The target is a bifunctional adenosylcobinamide kinase/adenosylcobinamide-phosphate guanylyltransferase from Bacillaceae, possibly a single domain of it.

Target sequence: MHFITGGAFNGKRQWVKETYLHESQREYVWACAYDGDSLSCDDSSQDIMILEGMEHWMKQCAGNYGAVLSSIEHWLEWERNKEGRLLLIIGTDISKGIVPVDEEDRTWRDETGRLYQYMVKKSEKAYVLWFGIAKLLKGREKE

Starting nanobody, numbered sequentially along the chain: DVQLVESGGGLVQPGGSLRLSCAASESILRRYGMAWYRQGPGEQRELVAVIFTSGKIDYADSVKGRFTISRDNAKNMVYLLMSNLRPEDTAVYYCNRFLAAPWGQGTQVTVSS

In silico complex, binder last:
């Protein structure tokens, strides 16, 4: 699994398209939380699964953040079950700036941060994007 | 054109039981994790339970041990069995694909003496 993070509007979507999908002939599915797509969908037709907007799906799970973790564990198992599968997870870093006053927003921020730590731990590669520039935080670039 | 139809809501006494039903298409039930949500008066919508296509189930802490989510693929139904109901369970209950939009009309559950 490759995890891609960084602040809002740092070019994460475009960088993923150029890095993984440009000139690729592999079948892919792109689920976008911002478009109302389900985090849980049919996994039988694709070699690449892209999950965009993890912080947004986390916000929708107020009171049951463990359900997001369960879904991520399903996708990790999906990736392992067949050679040539790749899971790409995109999440906006929401840990920076002023701490929210609303307790729900603080909990959402904290639980999203815990999820991101888990995803980095499970990732083969992790990237942070700043102004369209990707920095590798974990893994090896040569392959 | 894919519609999820919730039913089975009503007025029930504290400690009572109720079963909510969600009619969905075969293609949805085969492809997606299914979830129940609720929204109390003046509150934000919260995830109550989810059943994944693998059969794995997760519950909100507030309903663990009292609520049971299930699915019947032969009948194209998802259920929420609610037991030992409390006044704080009063809400509009919604069925949807896990973490998807848009939302249906829901079914009202009122727990009151």
């Amino acid at each position: 699994m490759h995890f891609i993070t960084g602040g809002a509007f740092n070019g994460k979507r475009q960088w993923v398209k150029e890095t993984y999908l440009h000139e690729s002939q592999r079948e892919y599915v792109w689920a976008c939380a911002y478009d109302g797509d389900s985090l849980s969908c049919d996994d039988s037709s694709q070699d690449i699964m892209i999950l965009e907007g993890m912080e947004h799906w986390m916000k929708q799970c107020a009171g049951n953040y463990g359900a997001v973790l369960s879904s991520i564990e399903h996708w990790l198992e999906w990736e392992r079950n067949k050679e040539g599968r790749l899971l790409l997870i995109i999440g906006t870093d929401i840990s920076k700036g002023i701490v929210p006053v609303d307790e729900e927003d603080r909990t959402w921020r904290d639980e999203t941060g815990r999820l991101y730590q888990y995803m980095v731990k499970k990732s083969e590669k992790a990237y942070v994007l700043w102004f369209g520039i990707a920095k590798l935080l974990k893994g090896r670039e040569k392959e | 054109d894919v519609q999820l139809v919730e039913s089975g809501g009503g007025l029930v006494q504290p400690g009572g039981s109720l079963r909510l039903s969600c009619a969905a298409s075969e293609s949805i039930l085969r492809r997606y994790g299914m979830a129940w949500y609720r929204q109390g008066p003046g509150e934000q919508r919260e995830l109550v339970a989810v059943i994944f296509t693998s059969g794995k189930i997760d519950y909100a802490d507030s309903v663990k041990g009292r609520f049971t989510i299930s699915r019947d693929n032969a009948k194209n139904m998802v259920y929420l069995l609610m037991s030992n109901l409390r006044p704080e369970d009063t809400a509009v209950y919604y069925c949807n694909r896990f973490l998807a939009a848009p939302w249906g009309q829901g079914t009202q559950v009122t727990v009151s003496s």

All structures and outcomes here are computed predictions, and none comes from a binding measurement.

The first candidate makes two mutations in the binder, F52→S in CDR2 and R97→M in CDR3. F52 rests against target S40, S70 and S71, while R97 only grazes target S38. Predicted affinity is far lower than for the parent sequence, the best design so far. No reliable bound structure emerges. Losing the large ring is a plausible cause, though the methionine may contribute.

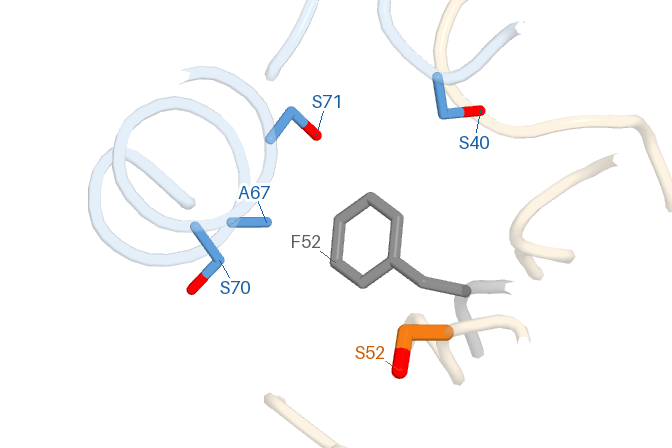
F52→S near target S40, A67, S70 and S71, with the old side chain gray, the new one orange and target residues blue. These views use one predicted model apiece and draw its polar contacts as dashes; the discussion ignores those that don't recur across predictions.

F52→Y adds only a hydroxyl to that same ring. The predicted change in binding is a decrease. Y52 merely brushes target S40, binder D58 loses target A67 and S70, and binder F98 loses its backbone hydrogen bond with target L39. The site probably has little room for the hydroxyl.

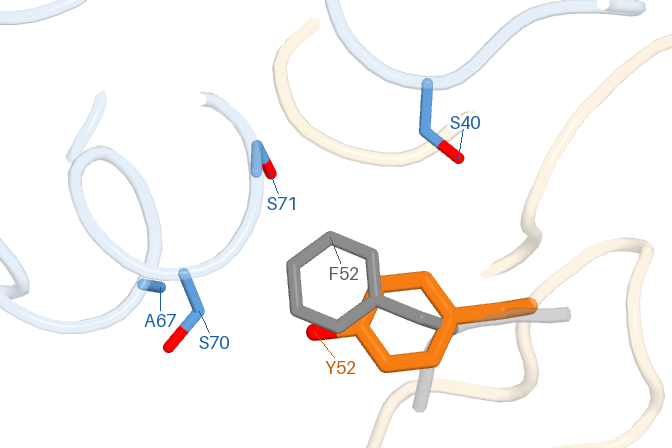
F52→Y beside target S40, A67, S70 and S71.

G33→V changes a CDR1 glycine whose backbone hydrogen-bonds to target S40. The binder is expected to hold on far more loosely than the parent sequence, and the complex cannot be modelled with confidence. Valine branches right beside the backbone, which may disturb that bond.

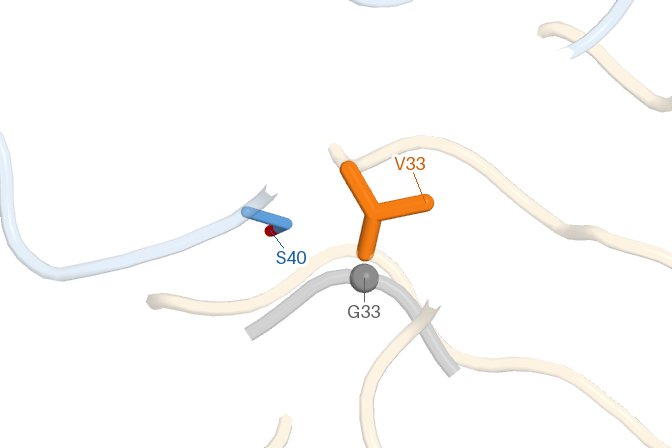
G33→V beside target S40.

The next candidate combines G33→Y, at the glycine bonded to target S40, with F52→H, at the ring against target S40, S70 and S71. Predicted binding is much weaker, with no dependable placement. Histidine is smaller and more polar than phenylalanine, but its effect cannot be separated from the tyrosine's.

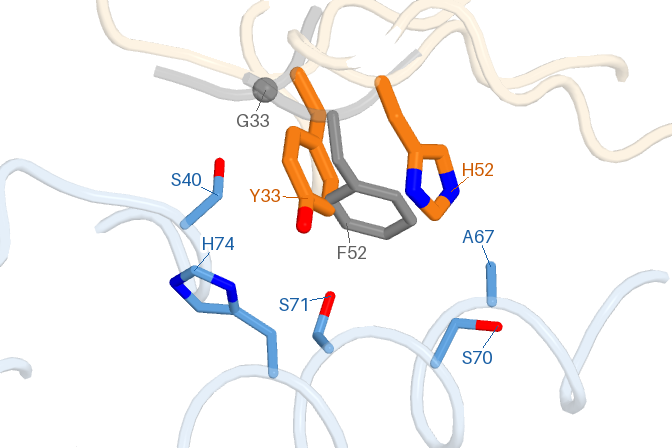
G33→Y and F52→H near target S40, S70, S71 and H74.

L99→V shortens a CDR3 leucine nestled among target L39, W57, Q60 and C61. This variant should bind far less tightly than the parent sequence, and its position on the target is uncertain. Valine likely cannot reach far enough into this largely hydrophobic patch.

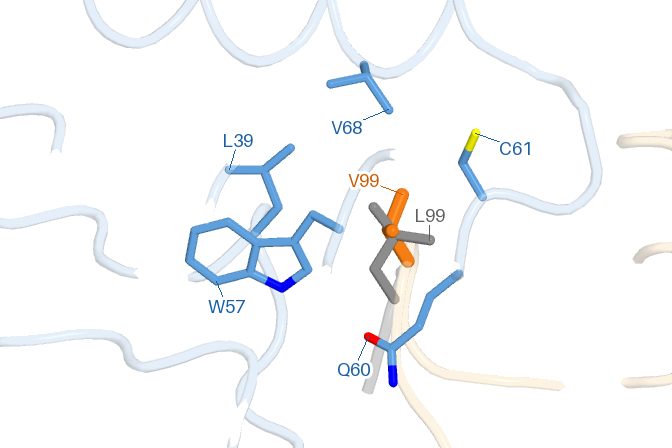
L99→V among target L39, W57, Q60 and C61.

V50→A in CDR2 and R97→Y in CDR3 alter residues that lightly touch target A67 and S38, respectively. Predicted affinity is far lower, and no trustworthy complex forms. Such faint contacts do not explain the loss; either residue may help support the binder's loops.

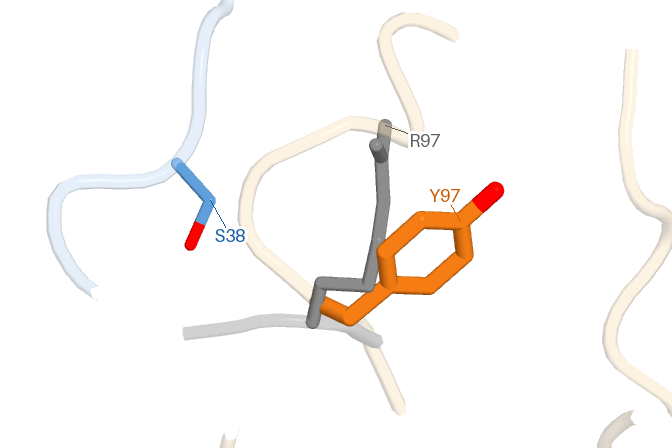
R97→Y near target S38, with the variant overlaid on the parent's pose.

R31→H in CDR1 comes with A101→S in CDR3. R31 lies against target D42 and shares a backbone hydrogen bond with it, while A101 has a backbone bond with target G36. The computed change in binding is an increase. Both backbone bonds persist, and H31 adds another hydrogen bond to D42. Binder G33 gains a backbone-to-backbone bond with target S40, though binder D58 leaves target A67. Better pairing along this target loop may explain the gain, but neither mutation can claim it alone. Both enter the parent sequence.

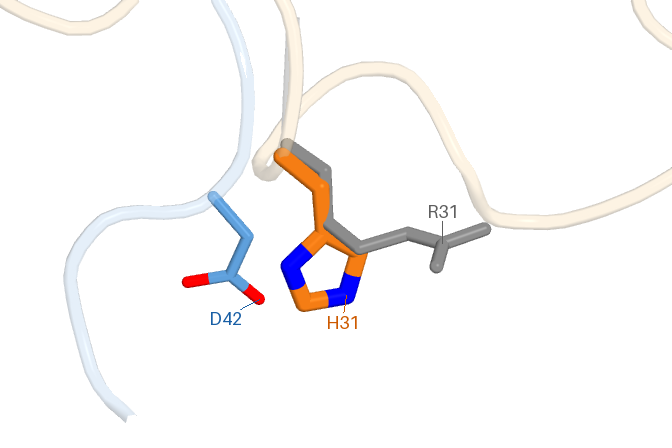
R31→H beside target D42.

D58→Y replaces a CDR2 aspartate that hydrogen-bonds to target S70. The binder is predicted to hold on more tightly than the parent sequence. Y58 hydrogen-bonds to target N64 and lies across N64, G66 and A67, and binder T53 now meets target D42. A broad ring probably suits the exposed surface that small glycine and alanine leave. This apparently outweighs losing the added bond from binder H31 to target D42, the bond from binder K56 to target S70, and binder F98's packing against target L39. Y58 is carried forward.

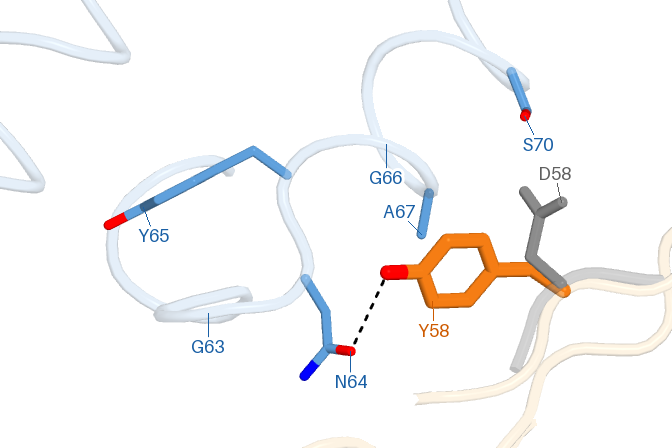
D58→Y near target N64, G66, A67 and S70.

Next come Y32→F and G33→Y in CDR1, with S54→N in CDR2. Y32 touches target C41, G33 bonds to target S40 through its backbone, and S54 has no steady partner. Predicted binding is stronger. F32 rests against target S38 and S40, and N54 against target H74. Y33 keeps a backbone bond to S40, contacts target S40, C41, S71 and H74, and hydrogen-bonds to H74 and the C41 backbone. Binder F98 regains target L39, while binder H31 loses its backbone bond to target D42, T53 leaves that aspartate and F52 leaves target S40.

The tyrosine plausibly fills space between the target's loop and helix, although its share is not isolated. Its earlier failure may therefore reflect the accompanying F52→H or the different parent sequence. All three mutations are kept.

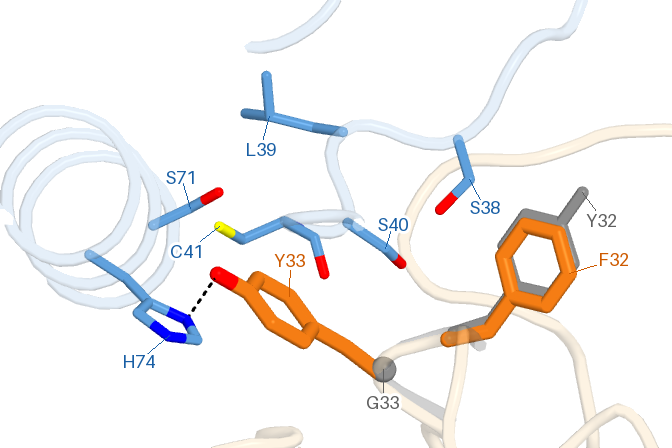
G33→Y and Y32→F near target S38, S40, C41, S71 and H74.

F98→V changes a CDR3 residue whose ring touches target L39, C61 and A67 and whose backbone bonds to target S38 and L39. The variant should bind far less tightly, and it finds no convincing position. Valine probably leaves a hydrophobic gap and may also unsettle the backbone pairing.

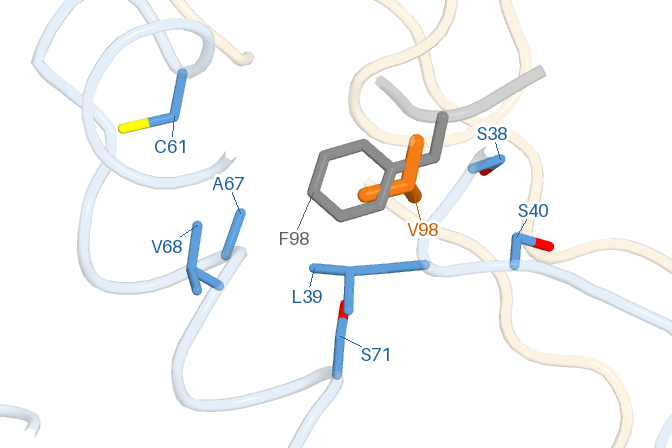
F98→V near target S38, L39, C61 and A67.

Another candidate carries N54→S, Y58→N and L99→I. N54 touches target H74, Y58 covers target N64, G66 and A67, and L99 sits among target L39, W57, Q60 and C61, with a backbone bond to Q60. Predicted affinity is far lower, with no reliable structure. Losing the tyrosine ring could be responsible, as could isoleucine, which branches near the backbone like the valine tried there.

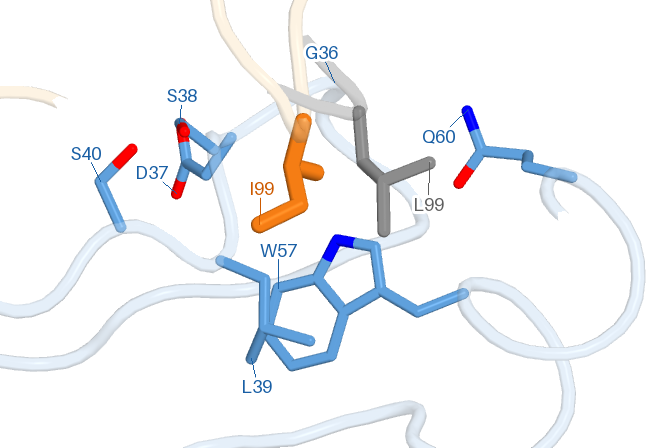
L99→I near target L39, W57 and Q60, with the variant overlaid on the parent's pose.

F32→G, F52→H and F98→W change three phenylalanines. The first contacts target S38 and S40, the second S70 and S71, and the third L39, C61 and A67. The predicted change is a large decrease in binding, and the bound arrangement is unresolved. Glycine removes a ring, histidine adds polarity and tryptophan adds bulk, so any of them could spoil the fit.

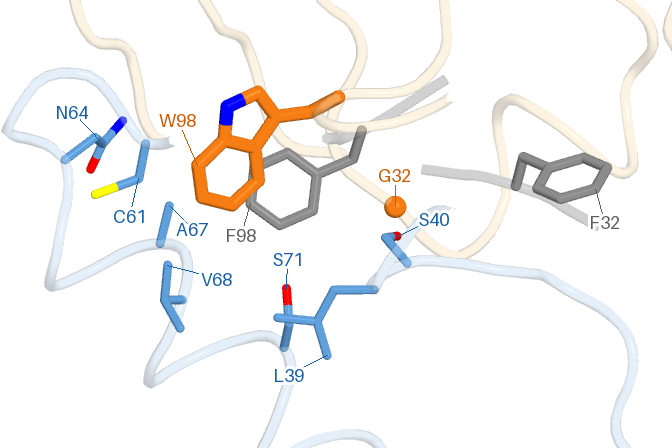
F98→W and F32→G near target L39, S40, C61 and A67.

Y33→R and Y58→I replace the tyrosine between target S40, C41, S71 and H74 and the one over target N64, G66 and A67. The binder is expected to hold on far more loosely and cannot be placed with confidence. Neither a flexible, charged chain nor a branched aliphatic one is likely to reproduce a flat ring's packing, though their separate costs are unknown.

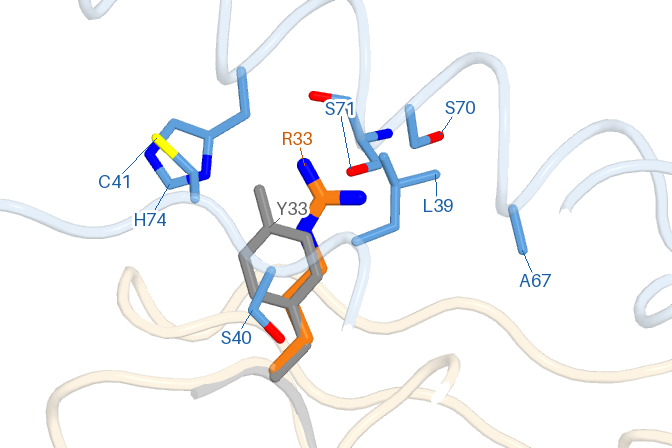
Y33→R near target S40, C41, S71 and H74, with the variant overlaid on the parent's pose.

N54→Y changes the contact with target H74, while F98→D and L99→H change the CDR3 pair around target L39 and C61. Predicted binding is much weaker, and no credible complex appears. Burying a charge and a polar ring against hydrophobic residues is probably costly, though Y54 may also matter.

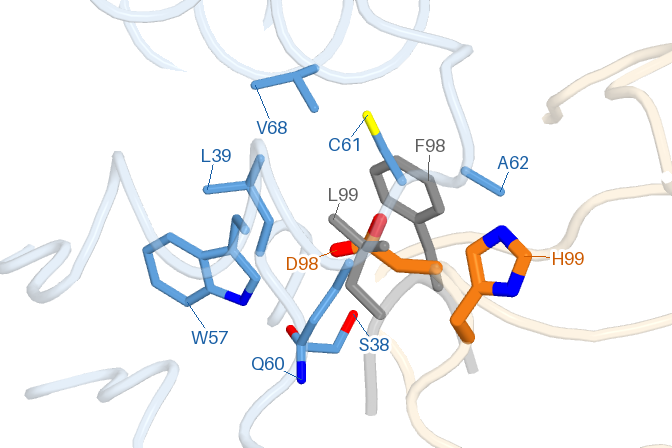
L99→H and F98→D near target L39, W57, Q60 and C61.

Y33→F removes the hydroxyl from the ring that hydrogen-bonds to target H74 and the C41 backbone, and K56→V replaces a CDR2 lysine that just reaches target E77. This variant should bind about as well as the parent sequence. F33 loses those bonds but keeps the backbone bond to target S40 and touches target L39, S40, S71, H74 and W75. V56 has no steady contact, while binder H31 and F32 pick up target D42 and C41, respectively. Hydrophobic contact seems to compensate, suggesting that the ring matters more than its hydroxyl. The parent sequence stays unchanged.

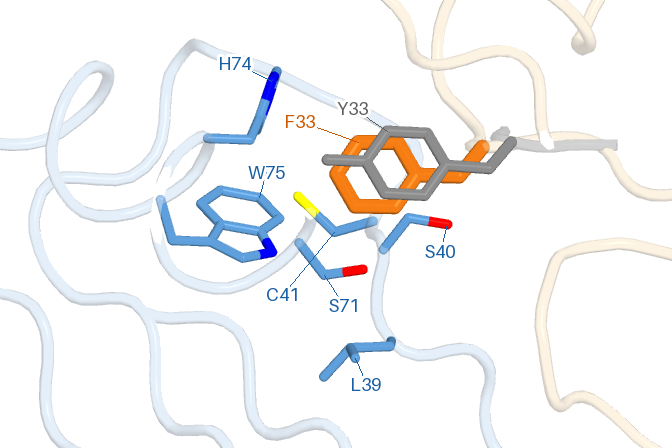
Y33→F among target L39, S40, S71, H74 and W75.

F52→L exchanges the ring against target S70 and S71 for an aliphatic side chain. Predicted affinity is far lower, with no dependable bound structure. Hydrophobicity alone appears insufficient, and together with the tyrosine result this points to a need for phenylalanine's particular shape.

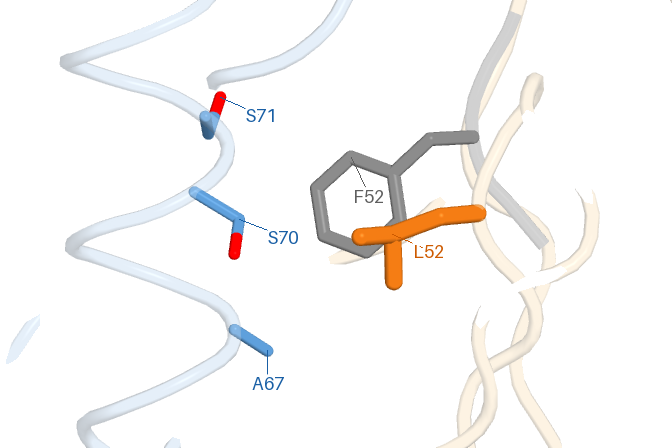
F52→L near target A67, S70 and S71.

F32→I, T53→N and S101→G touch all three CDRs. F32 lies against target S38 and S40, T53 skims target C41 and H74, and S101 shares a backbone bond with target G36. The computed change is a large decrease in binding, and the placement is uncertain. Losing the ring or loosening CDR3 with glycine could explain it, but no mutation is isolated.

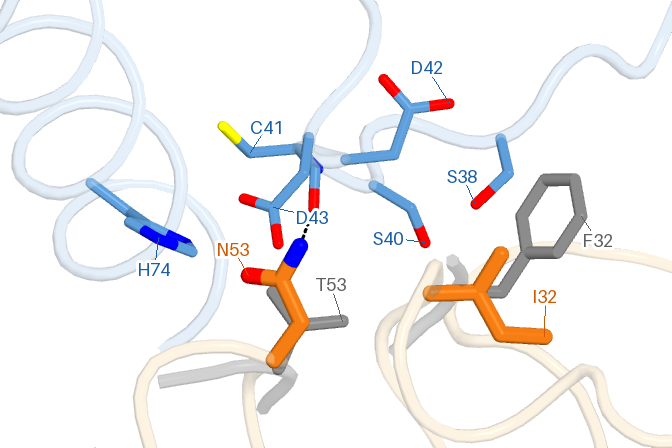
T53→N and F32→I near target S38, S40, C41 and H74.

The best design carries R31→H, Y32→F, G33→Y, S54→N, D58→Y and A101→S. It is predicted to bind far better than the starting nanobody, with a confidently modelled interface.

Final sequence: DVQLVESGGGLVQPGGSLRLSCAASESILRHFYMAWYRQGPGEQRELVAVIFTNGKIYYADSVKGRFTISRDNAKNMVYLLMSNLRPEDTAVYYCNRFLASPWGQGTQVTVSS

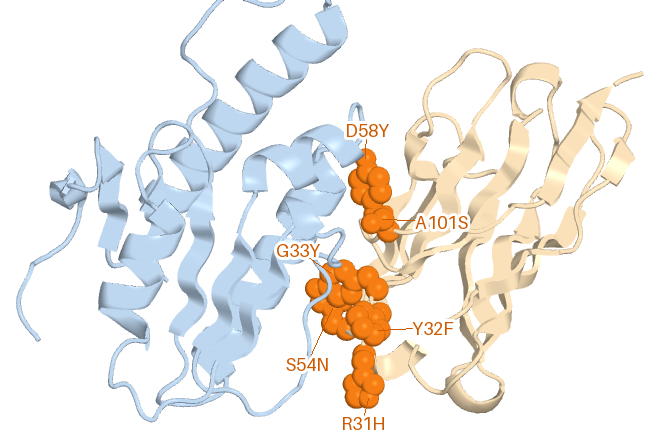
The final complex, with the target pale blue, the binder pale orange and side chains that differ from the start as orange spheres.

The predictions favor a binder that hydrogen-bonds to the target loop from G36 to C41 and sets hydrophobic, mostly aromatic side chains against the neighboring helices. In CDR3, they favor F98 against target L39, C61 and A67, and L99 reaching toward target W57 and Q60. In CDR2, they favor phenylalanine at 52 against target S70 and S71, and tyrosine at 58 over target N64, G66 and A67. In CDR1, tyrosine or phenylalanine suits position 33, near target S40 and H74. Support for an aromatic binder residue at 32, and for H31, N54 and S101, comes only from combined mutations.

The predictions disfavor valine at binder positions 33, 98 and 99, and even modest changes to F52. Charged or polar replacements at 98 and 99, and changes to R97, also look risky, though these appear only alongside other mutations.